The target is ADP-ribose pyrophosphatase from Cytophagales.

Target sequence: MEKQVEVTVSAIIFNSKHEVLLCQSSKWNNQWVIPGGHVEYSEKLEDALKREVLEETGLNVRDISIASLQESIDSDSFHQPRHMLFIDYFCNTDEVDVQLNDEADRFEWVD

Starting binder: MSNMDRVIKILLREAKELMRENKESGVTRKVEIEVNGEKFRAYLLLIENIFGFRSVVAVIVDESGRTVYAFFKESGSVIVRAVD

Co-folded model of the target and the binder:
Amino acid sequence: MEKQVEVTVSAIIFNSKHEVLLCQSSKWNNQWVIPGGHVEYSEKLEDALKREVLEETGLNVRDISIASLQESIDSDSFHQPRHMLFIDYFCNTDEVDVQLNDEADRFEWVD
Amino acid sequence: MSNMDRVIKILLREAKELMRENKESGVTRKVEIEVNGEKFRAYLLLIENIFGFRSVVAVIVDESGRTVYAFFKESGSVIVRAVD
């Protein structure tokens, strides 16, 4: 397979109480993580963020701004060599009902 | 340098300690800071992305109730966003 640089986006989602959404999944060794996923071909970064958050949590987000950009090459966390860019965003939601898909088992709003 | 900038520098140390002392995301810490007579409350949360990279996000509230979000990377850099 051809080697590629993978781009991912992740969301630091604040609600009106300034709490942050964390999700837990057995897929991630039962760790609490912020929602996110890969940017698809021909997709803008912010559109990818909105899509992944909506798919994974059912939430619509607004006020998207960059919080971090990190690069990872052949991290020990991967079972095979990978070159990845991680872009973390601050964002807000006015919605209260979380609807998890199959990516996560639990969620928690943490203050 | 503003009082908030000084608060951010103090919180950078707290964020590094939180990341160093804890292996799991979801840990919180409350920090009260006074700079030049102005009091701030900060609520720090250890977060993790799906690839295991850890950071600290902070909600900082001044005496008037104005709120600032801050993001502290493991590398020591920080990004700040004012909340209206």

All structures here are modeled, so every effect on binding is a prediction rather than a measurement.

The first design swaps Lys73→Gln in the binder, where the lysine rests against the target's Ser68 and Gln70. Computed binding holds steady. The glutamine hydrogen-bonds to Ser68, apparently an even trade, and the starting binder remains the current lead.

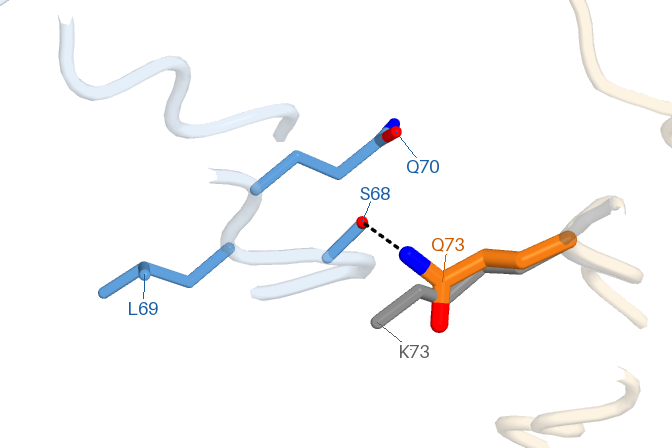
Lys73→Gln beside Ser68, Leu69 and Gln70, with the old side chain gray, the new one orange and target residues blue. Here and below, any dashes link polar atoms that lie close in one sampled model; the description keeps to bonds found in a majority of the models.

Phe71→Asn replaces a ring on the binder's fourth strand that lies against the target's Ile12, Ala67, Ser68 and Phe90. Computed binding goes up sharply, making this the current lead. The asparagine still touches Ala67 and Phe90 and adds a hydrogen bond to the Ala67 backbone. A small amide probably suits this spot because it can satisfy a backbone polar group that a phenyl ring can only cover.

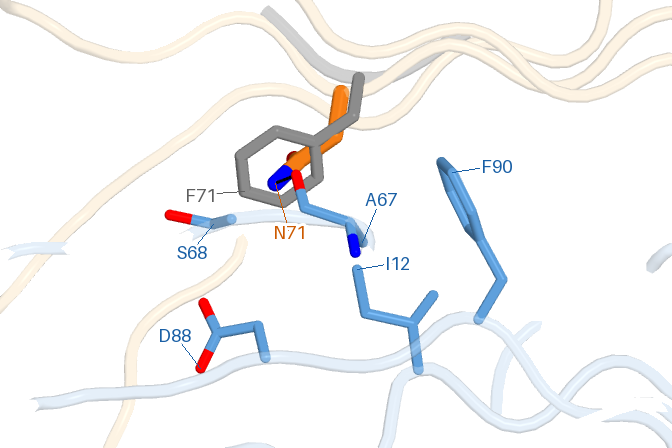
Phe71→Asn among the target's Ile12, Ala67, Ser68 and Phe90.

The next design combines Ser25→Phe, Phe53→Thr, Val57→Ile and Arg81→Leu. On the target, the serine bonds to the Trp32 backbone, the phenylalanine covers Gln70 and Phe86, the valine meets Phe14, and the arginine bonds to Ser65, Asn92 and the Asp63 backbone. The swaps are predicted to destabilize the complex severely. The binder can no longer be placed reliably, so there are no new contacts to interpret, though neither phenylalanine nor leucine can make side-chain hydrogen bonds.

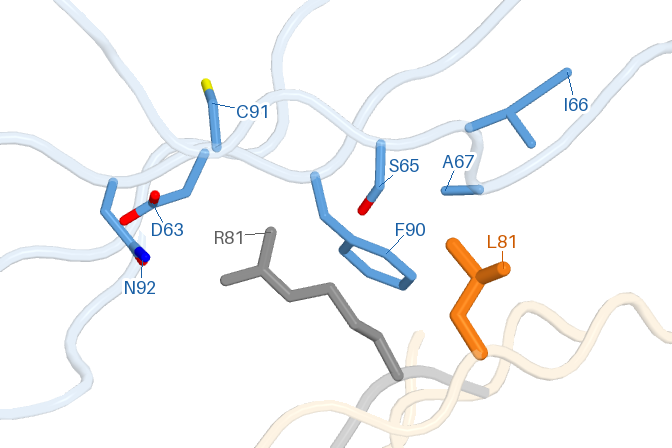
Arg81→Leu near the target's Asp63, Ser65, Phe90 and Asn92.

Ile79→Val shortens a side chain touching the target's Ile66 and Ala67. Computed binding hardly moves, and the swap is not kept. Valine reaches only Ala67, suggesting that the Ile66 contact adds little.

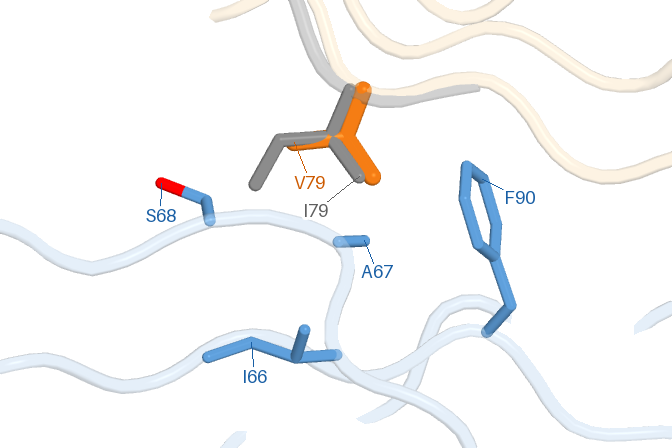
Ile79→Val beside the target's Ile66 and Ala67.

In a binder loop, Ile50→Met alters a residue nestled against the target's Trp28 and Val33. The predicted stability of the complex is much the same, so isoleucine stays. Methionine keeps both partners and extends to Gly36, with no evident benefit from its reach.

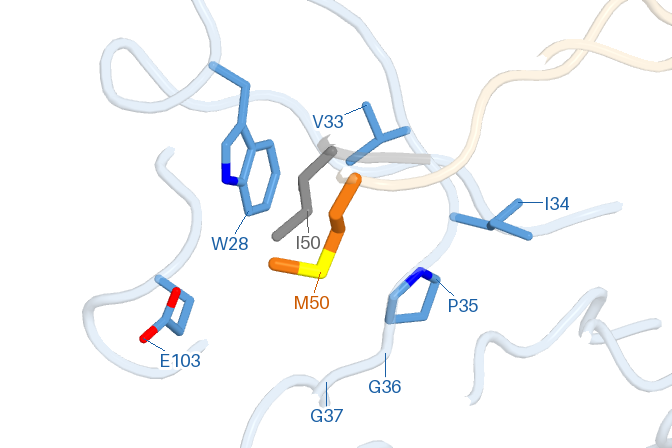
Ile50→Met near the target's Trp28, Val33 and Gly36.

Val59→Thr, on the third strand, changes a residue that leans on the target's His18. This swap is predicted to stabilize the complex, and it joins the current lead. Threonine touches the same histidine, so the contacts do not explain the gain. Its hydroxyl may simply suit a polar neighbor better than a methyl does.

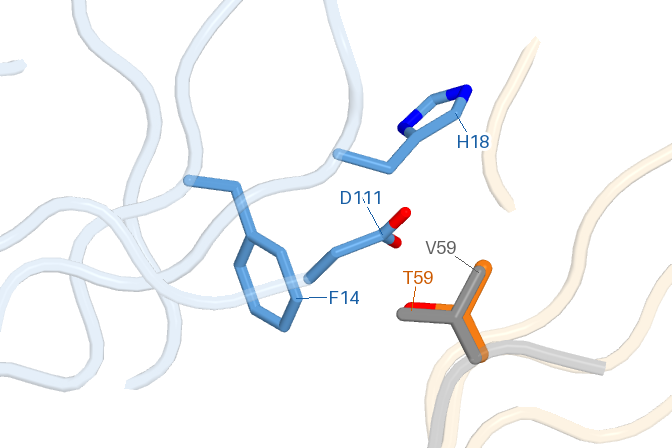
Val59→Thr beside the target's Phe14 and His18.

Leu45→Met, Glu48→Pro, Val57→Ala and Lys73→Arg come together. The leucine sits on the target's Val20 and Val110, the glutamate pairs backbone to backbone with Ile34, the valine grazes the patch around Phe14, and the lysine now bonds to the Leu69 backbone. Computed binding goes down steeply, and the set is dropped. Methionine adds the target's Leu22 and arginine keeps the lysine's bond, but alanine makes little contact and the Ile34 pairing disappears. Proline has no backbone NH to donate, making it the likeliest cause, though it is not tested alone.

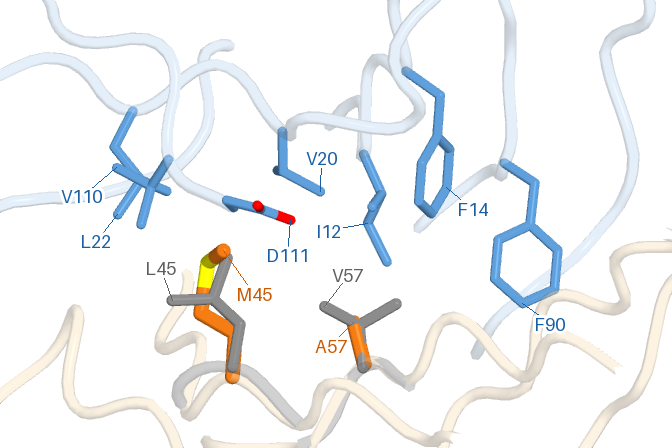
Leu45→Met and Val57→Ala near the target's Phe14, Val20, Leu22 and Val110.

Lys73→Gln returns on the current lead, where the lysine bonds to the backbone of the target's Leu69. Computed binding is again essentially unchanged, and lysine stays. Glutamine touches the target's Ser68 and bonds to Gln70, so this polar stretch seems to offer interchangeable partners.

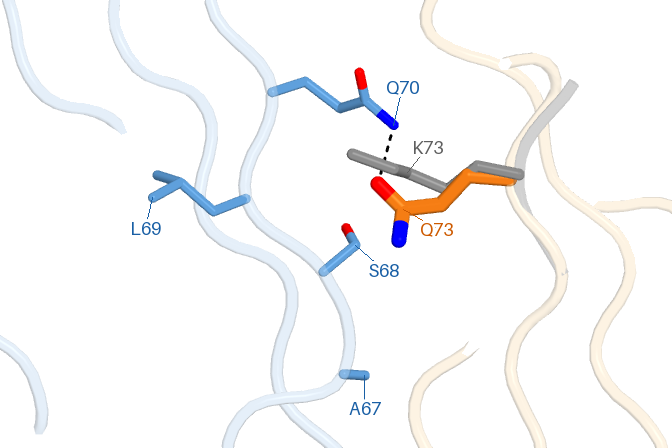
Lys73→Gln with the target's Ser68, Leu69 and Gln70.

Another design makes Phe51→Gln, Phe53→Met, Tyr69→Leu and Arg81→Asn. The phenylalanines flank the target's Phe86, with the first also reaching Thr8 and Met84. The tyrosine contacts the target's Phe14 and Phe90 and bonds to His18, while the arginine links Asp63, Ser65 and Asn92. A large drop in computed binding rules this set out. Gln51 retains only Phe86, Leu69 loses His18, and Asn81 gives up Asp63 and Asn92. Removing three aromatic rings at once plausibly thins the interface too far, but the blame cannot be divided.

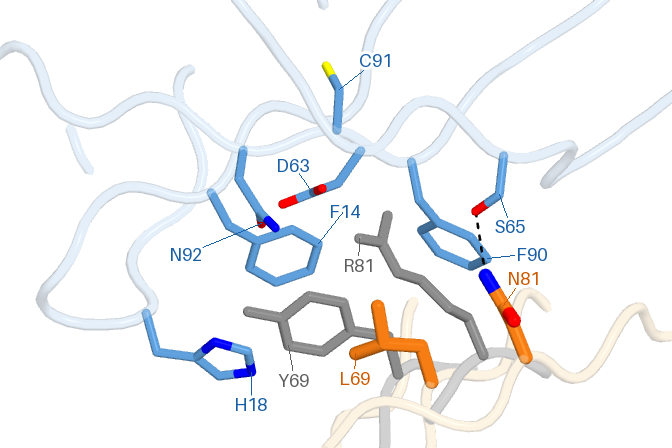
Arg81→Asn and Tyr69→Leu near the target's Phe14, His18, Ser65 and Phe90.

Asn49→Val and Ala70→Met, at positions that only skim the target, accompany Lys73→Tyr and Ile79→Gly, which replace contacts with the target's Leu69 backbone and with Ile66 and Ala67. The combination is predicted to destabilize the complex and is set aside. Val49 gains the target's Ile34 and Phe86, and Tyr73 bonds to Asp88. However, Gly79 makes almost no contact, and the binder's unchanged Asn71 loses its hold on Ala67, which may outweigh those additions.

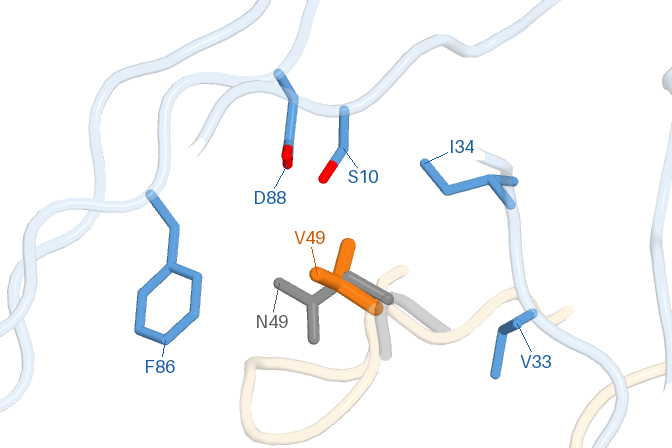
Asn49→Val near the target's Ile34, Phe86 and Asp88.

Ile79→Asn puts an amide where the isoleucine meets the target's Ile66 and Ala67. Computed binding stays level, leaving the current lead in place. Like valine, asparagine touches only Ala67, so this position does not appear to need a hydrophobic residue.

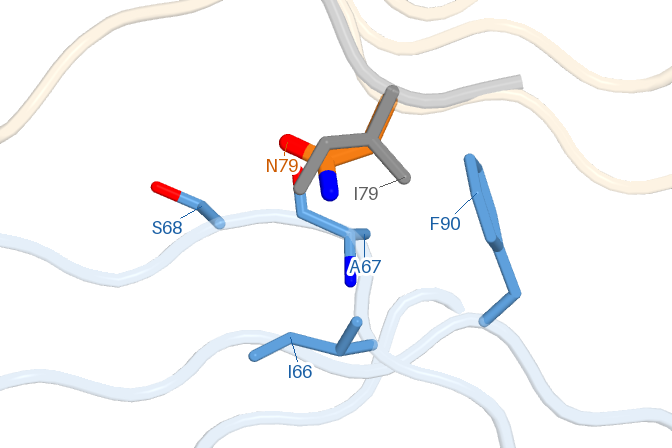
Ile79→Asn beside the target's Ile66 and Ala67.

Phe53→Glu exchanges a ring spanning the target's Gln70, Ser72 and Phe86 for an acid. There is no real shift in computed binding, and the swap is not adopted. Glutamate keeps only Phe86, suggesting that this ring on its own is dispensable.

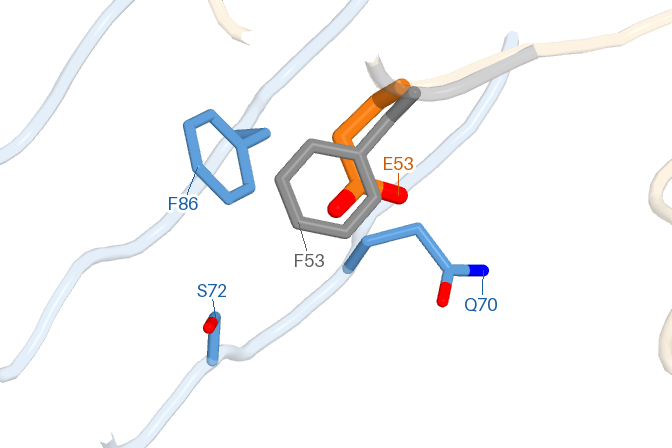
Phe53→Glu near the target's Gln70, Ser72 and Phe86.

Leu45→Tyr, Phe53→Ile, Thr67→Gly and Arg81→Glu change the residues facing, respectively, the target's Val20 and Val110, its Phe86 region, His18, and the Asp63, Ser65 and Asn92 cluster. Together they are predicted to destabilize the complex greatly and are discarded. Tyr45 extends to the target's Asp111 and Ile53 keeps Phe86, but both Gly67 and the unchanged Thr59 lose His18. Glu81 makes none of the arginine's hydrogen bonds and brings negative charge near Asp63. Either that charge or the loosening around His18 could contribute.

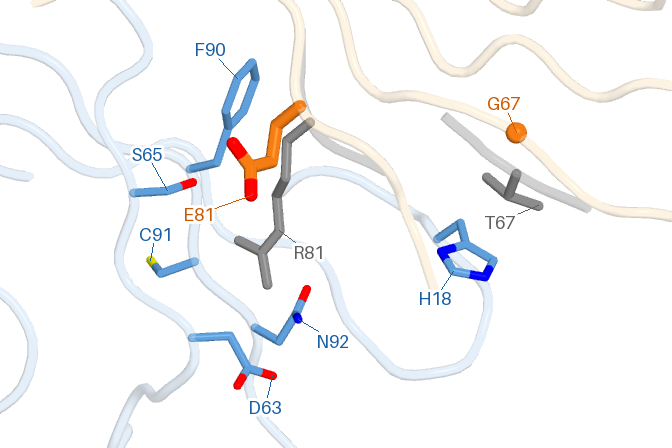
Arg81→Glu and Thr67→Gly near the target's His18, Asp63, Ser65 and Asn92.

Next come Phe51→Met, Lys73→Ser, Ile79→Val and Arg81→Thr. The outgoing residues engage the target's Thr8, Met84 and Phe86, the Leu69 backbone, Ile66 and Ala67, and the cluster around Ser65. Computed binding is about the same, so the current lead stands. Met51 keeps only Met84 and Thr81 only Phe90, while the binder's Asn49 gains a bond to the target's Asp88. Arg81's hydrogen bonds thus look expendable in this setting, and their loss alone is unlikely to explain the earlier drops.

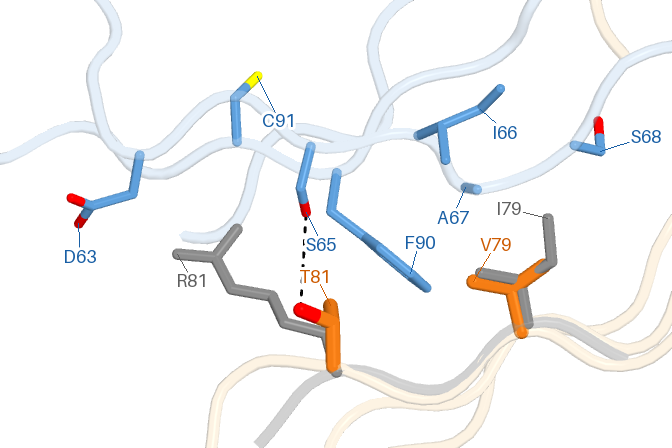
Arg81→Thr and Ile79→Val near the target's Ser65, Ala67 and Phe90.

Val31→Lys and Tyr43→Lys, at positions with no lasting target contact, are joined by Glu48→Gln, at the backbone pairing with the target's Ile34, and Ile79→Asn, beside Ile66 and Ala67. Computed binding goes up, and all four enter the current lead. Lys43 forms a salt bridge with the target's Asp111. Gln48 keeps the pairing, touches Val33, and bonds to Gln31 and the Trp32 backbone, while the binder's Lys31 makes no steady contact. Asn79 was neutral alone, so the salt bridge and the glutamine's bonds are plausible sources of the gain, though neither is isolated.

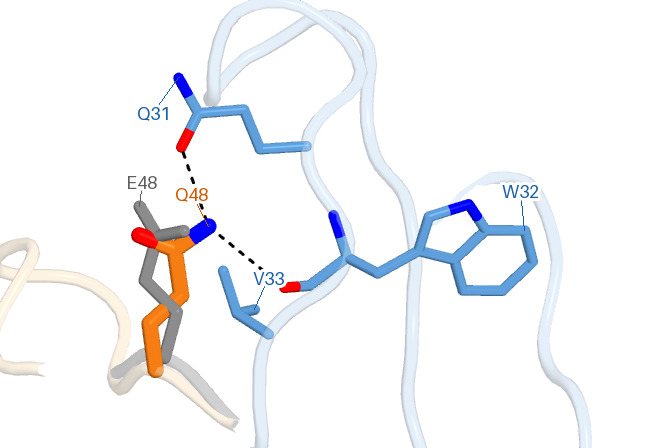
Glu48→Gln beside the target's Gln31, Trp32 and Val33.

Ile50→Val, Ala70→Phe, Asn71→Arg and Lys73→Met follow. The isoleucine touches the target's Val33, the alanine brushes Phe90, and both the asparagine and the lysine bond to the Ala67 backbone. Computed binding goes down a long way, and the set is rejected. Val50 adds the target's Trp28, Phe70 gains nothing, and Arg71 bonds to Ser68 and forms a salt bridge with Asp88. Yet neither Arg71 nor Met73 holds Ala67, and the new salt bridge may be a poor substitute.

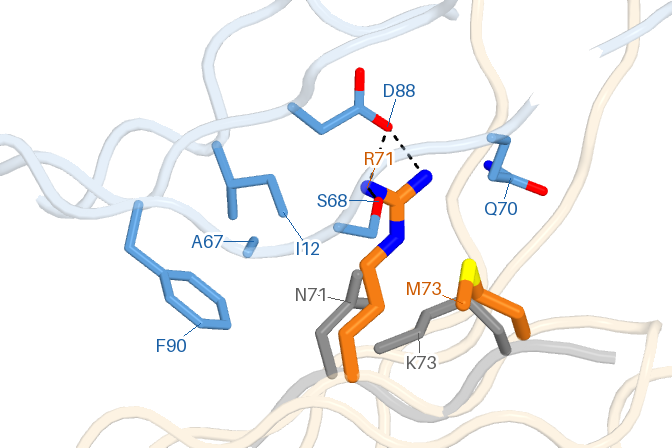
Asn71→Arg and Lys73→Met near the target's Ala67, Ser68, Gln70 and Asp88.

The best design overall carries Val31→Lys, Tyr43→Lys, Glu48→Gln, Val59→Thr, Phe71→Asn and Ile79→Asn. Its computed binding is far above that of the starting binder, and its interface is modeled with confidence.

Final binder: MSNMDRVIKILLREAKELMRENKESGVTRKKEIEVNGEKFRAKLLLIQNIFGFRSVVATIVDESGRTVYANFKESGSVNVRAVD

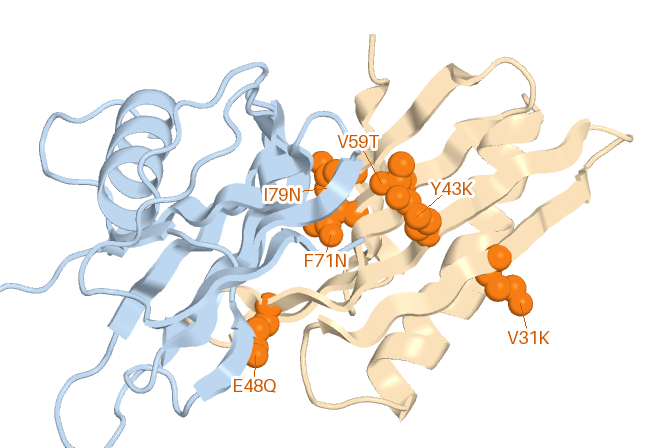
The final complex, with the target pale blue, the binder pale orange and side chains that differ from the start as orange spheres.

Against this target, the predictions favor a hydrophobic center with well-placed polar groups around it. The clearest preferences are asparagine at binder position 71, bonding to the target's Ala67 backbone, and threonine at 59, beside His18. Position 48 should preserve its backbone pairing with the target's Ile34. Glutamine there and lysine at 43, facing Asp111, are favored as part of a group.

The binder's Leu45, Ile47, Val57 and Tyr69 cover the target's Val20, Val110, Ile12, Ile34, Phe14 and Phe90, and are sensible to keep, though none is tested alone. Binder positions 50, 53, 73 and 79 tolerate the single swaps tried, and 51 and 81 accept methionine and threonine in combination. The predictions disfavor combinations that put proline at 48, strip several aromatic rings at once, let go of the target's His18, or break the bond from position 71 to Ala67, even when new contacts form elsewhere.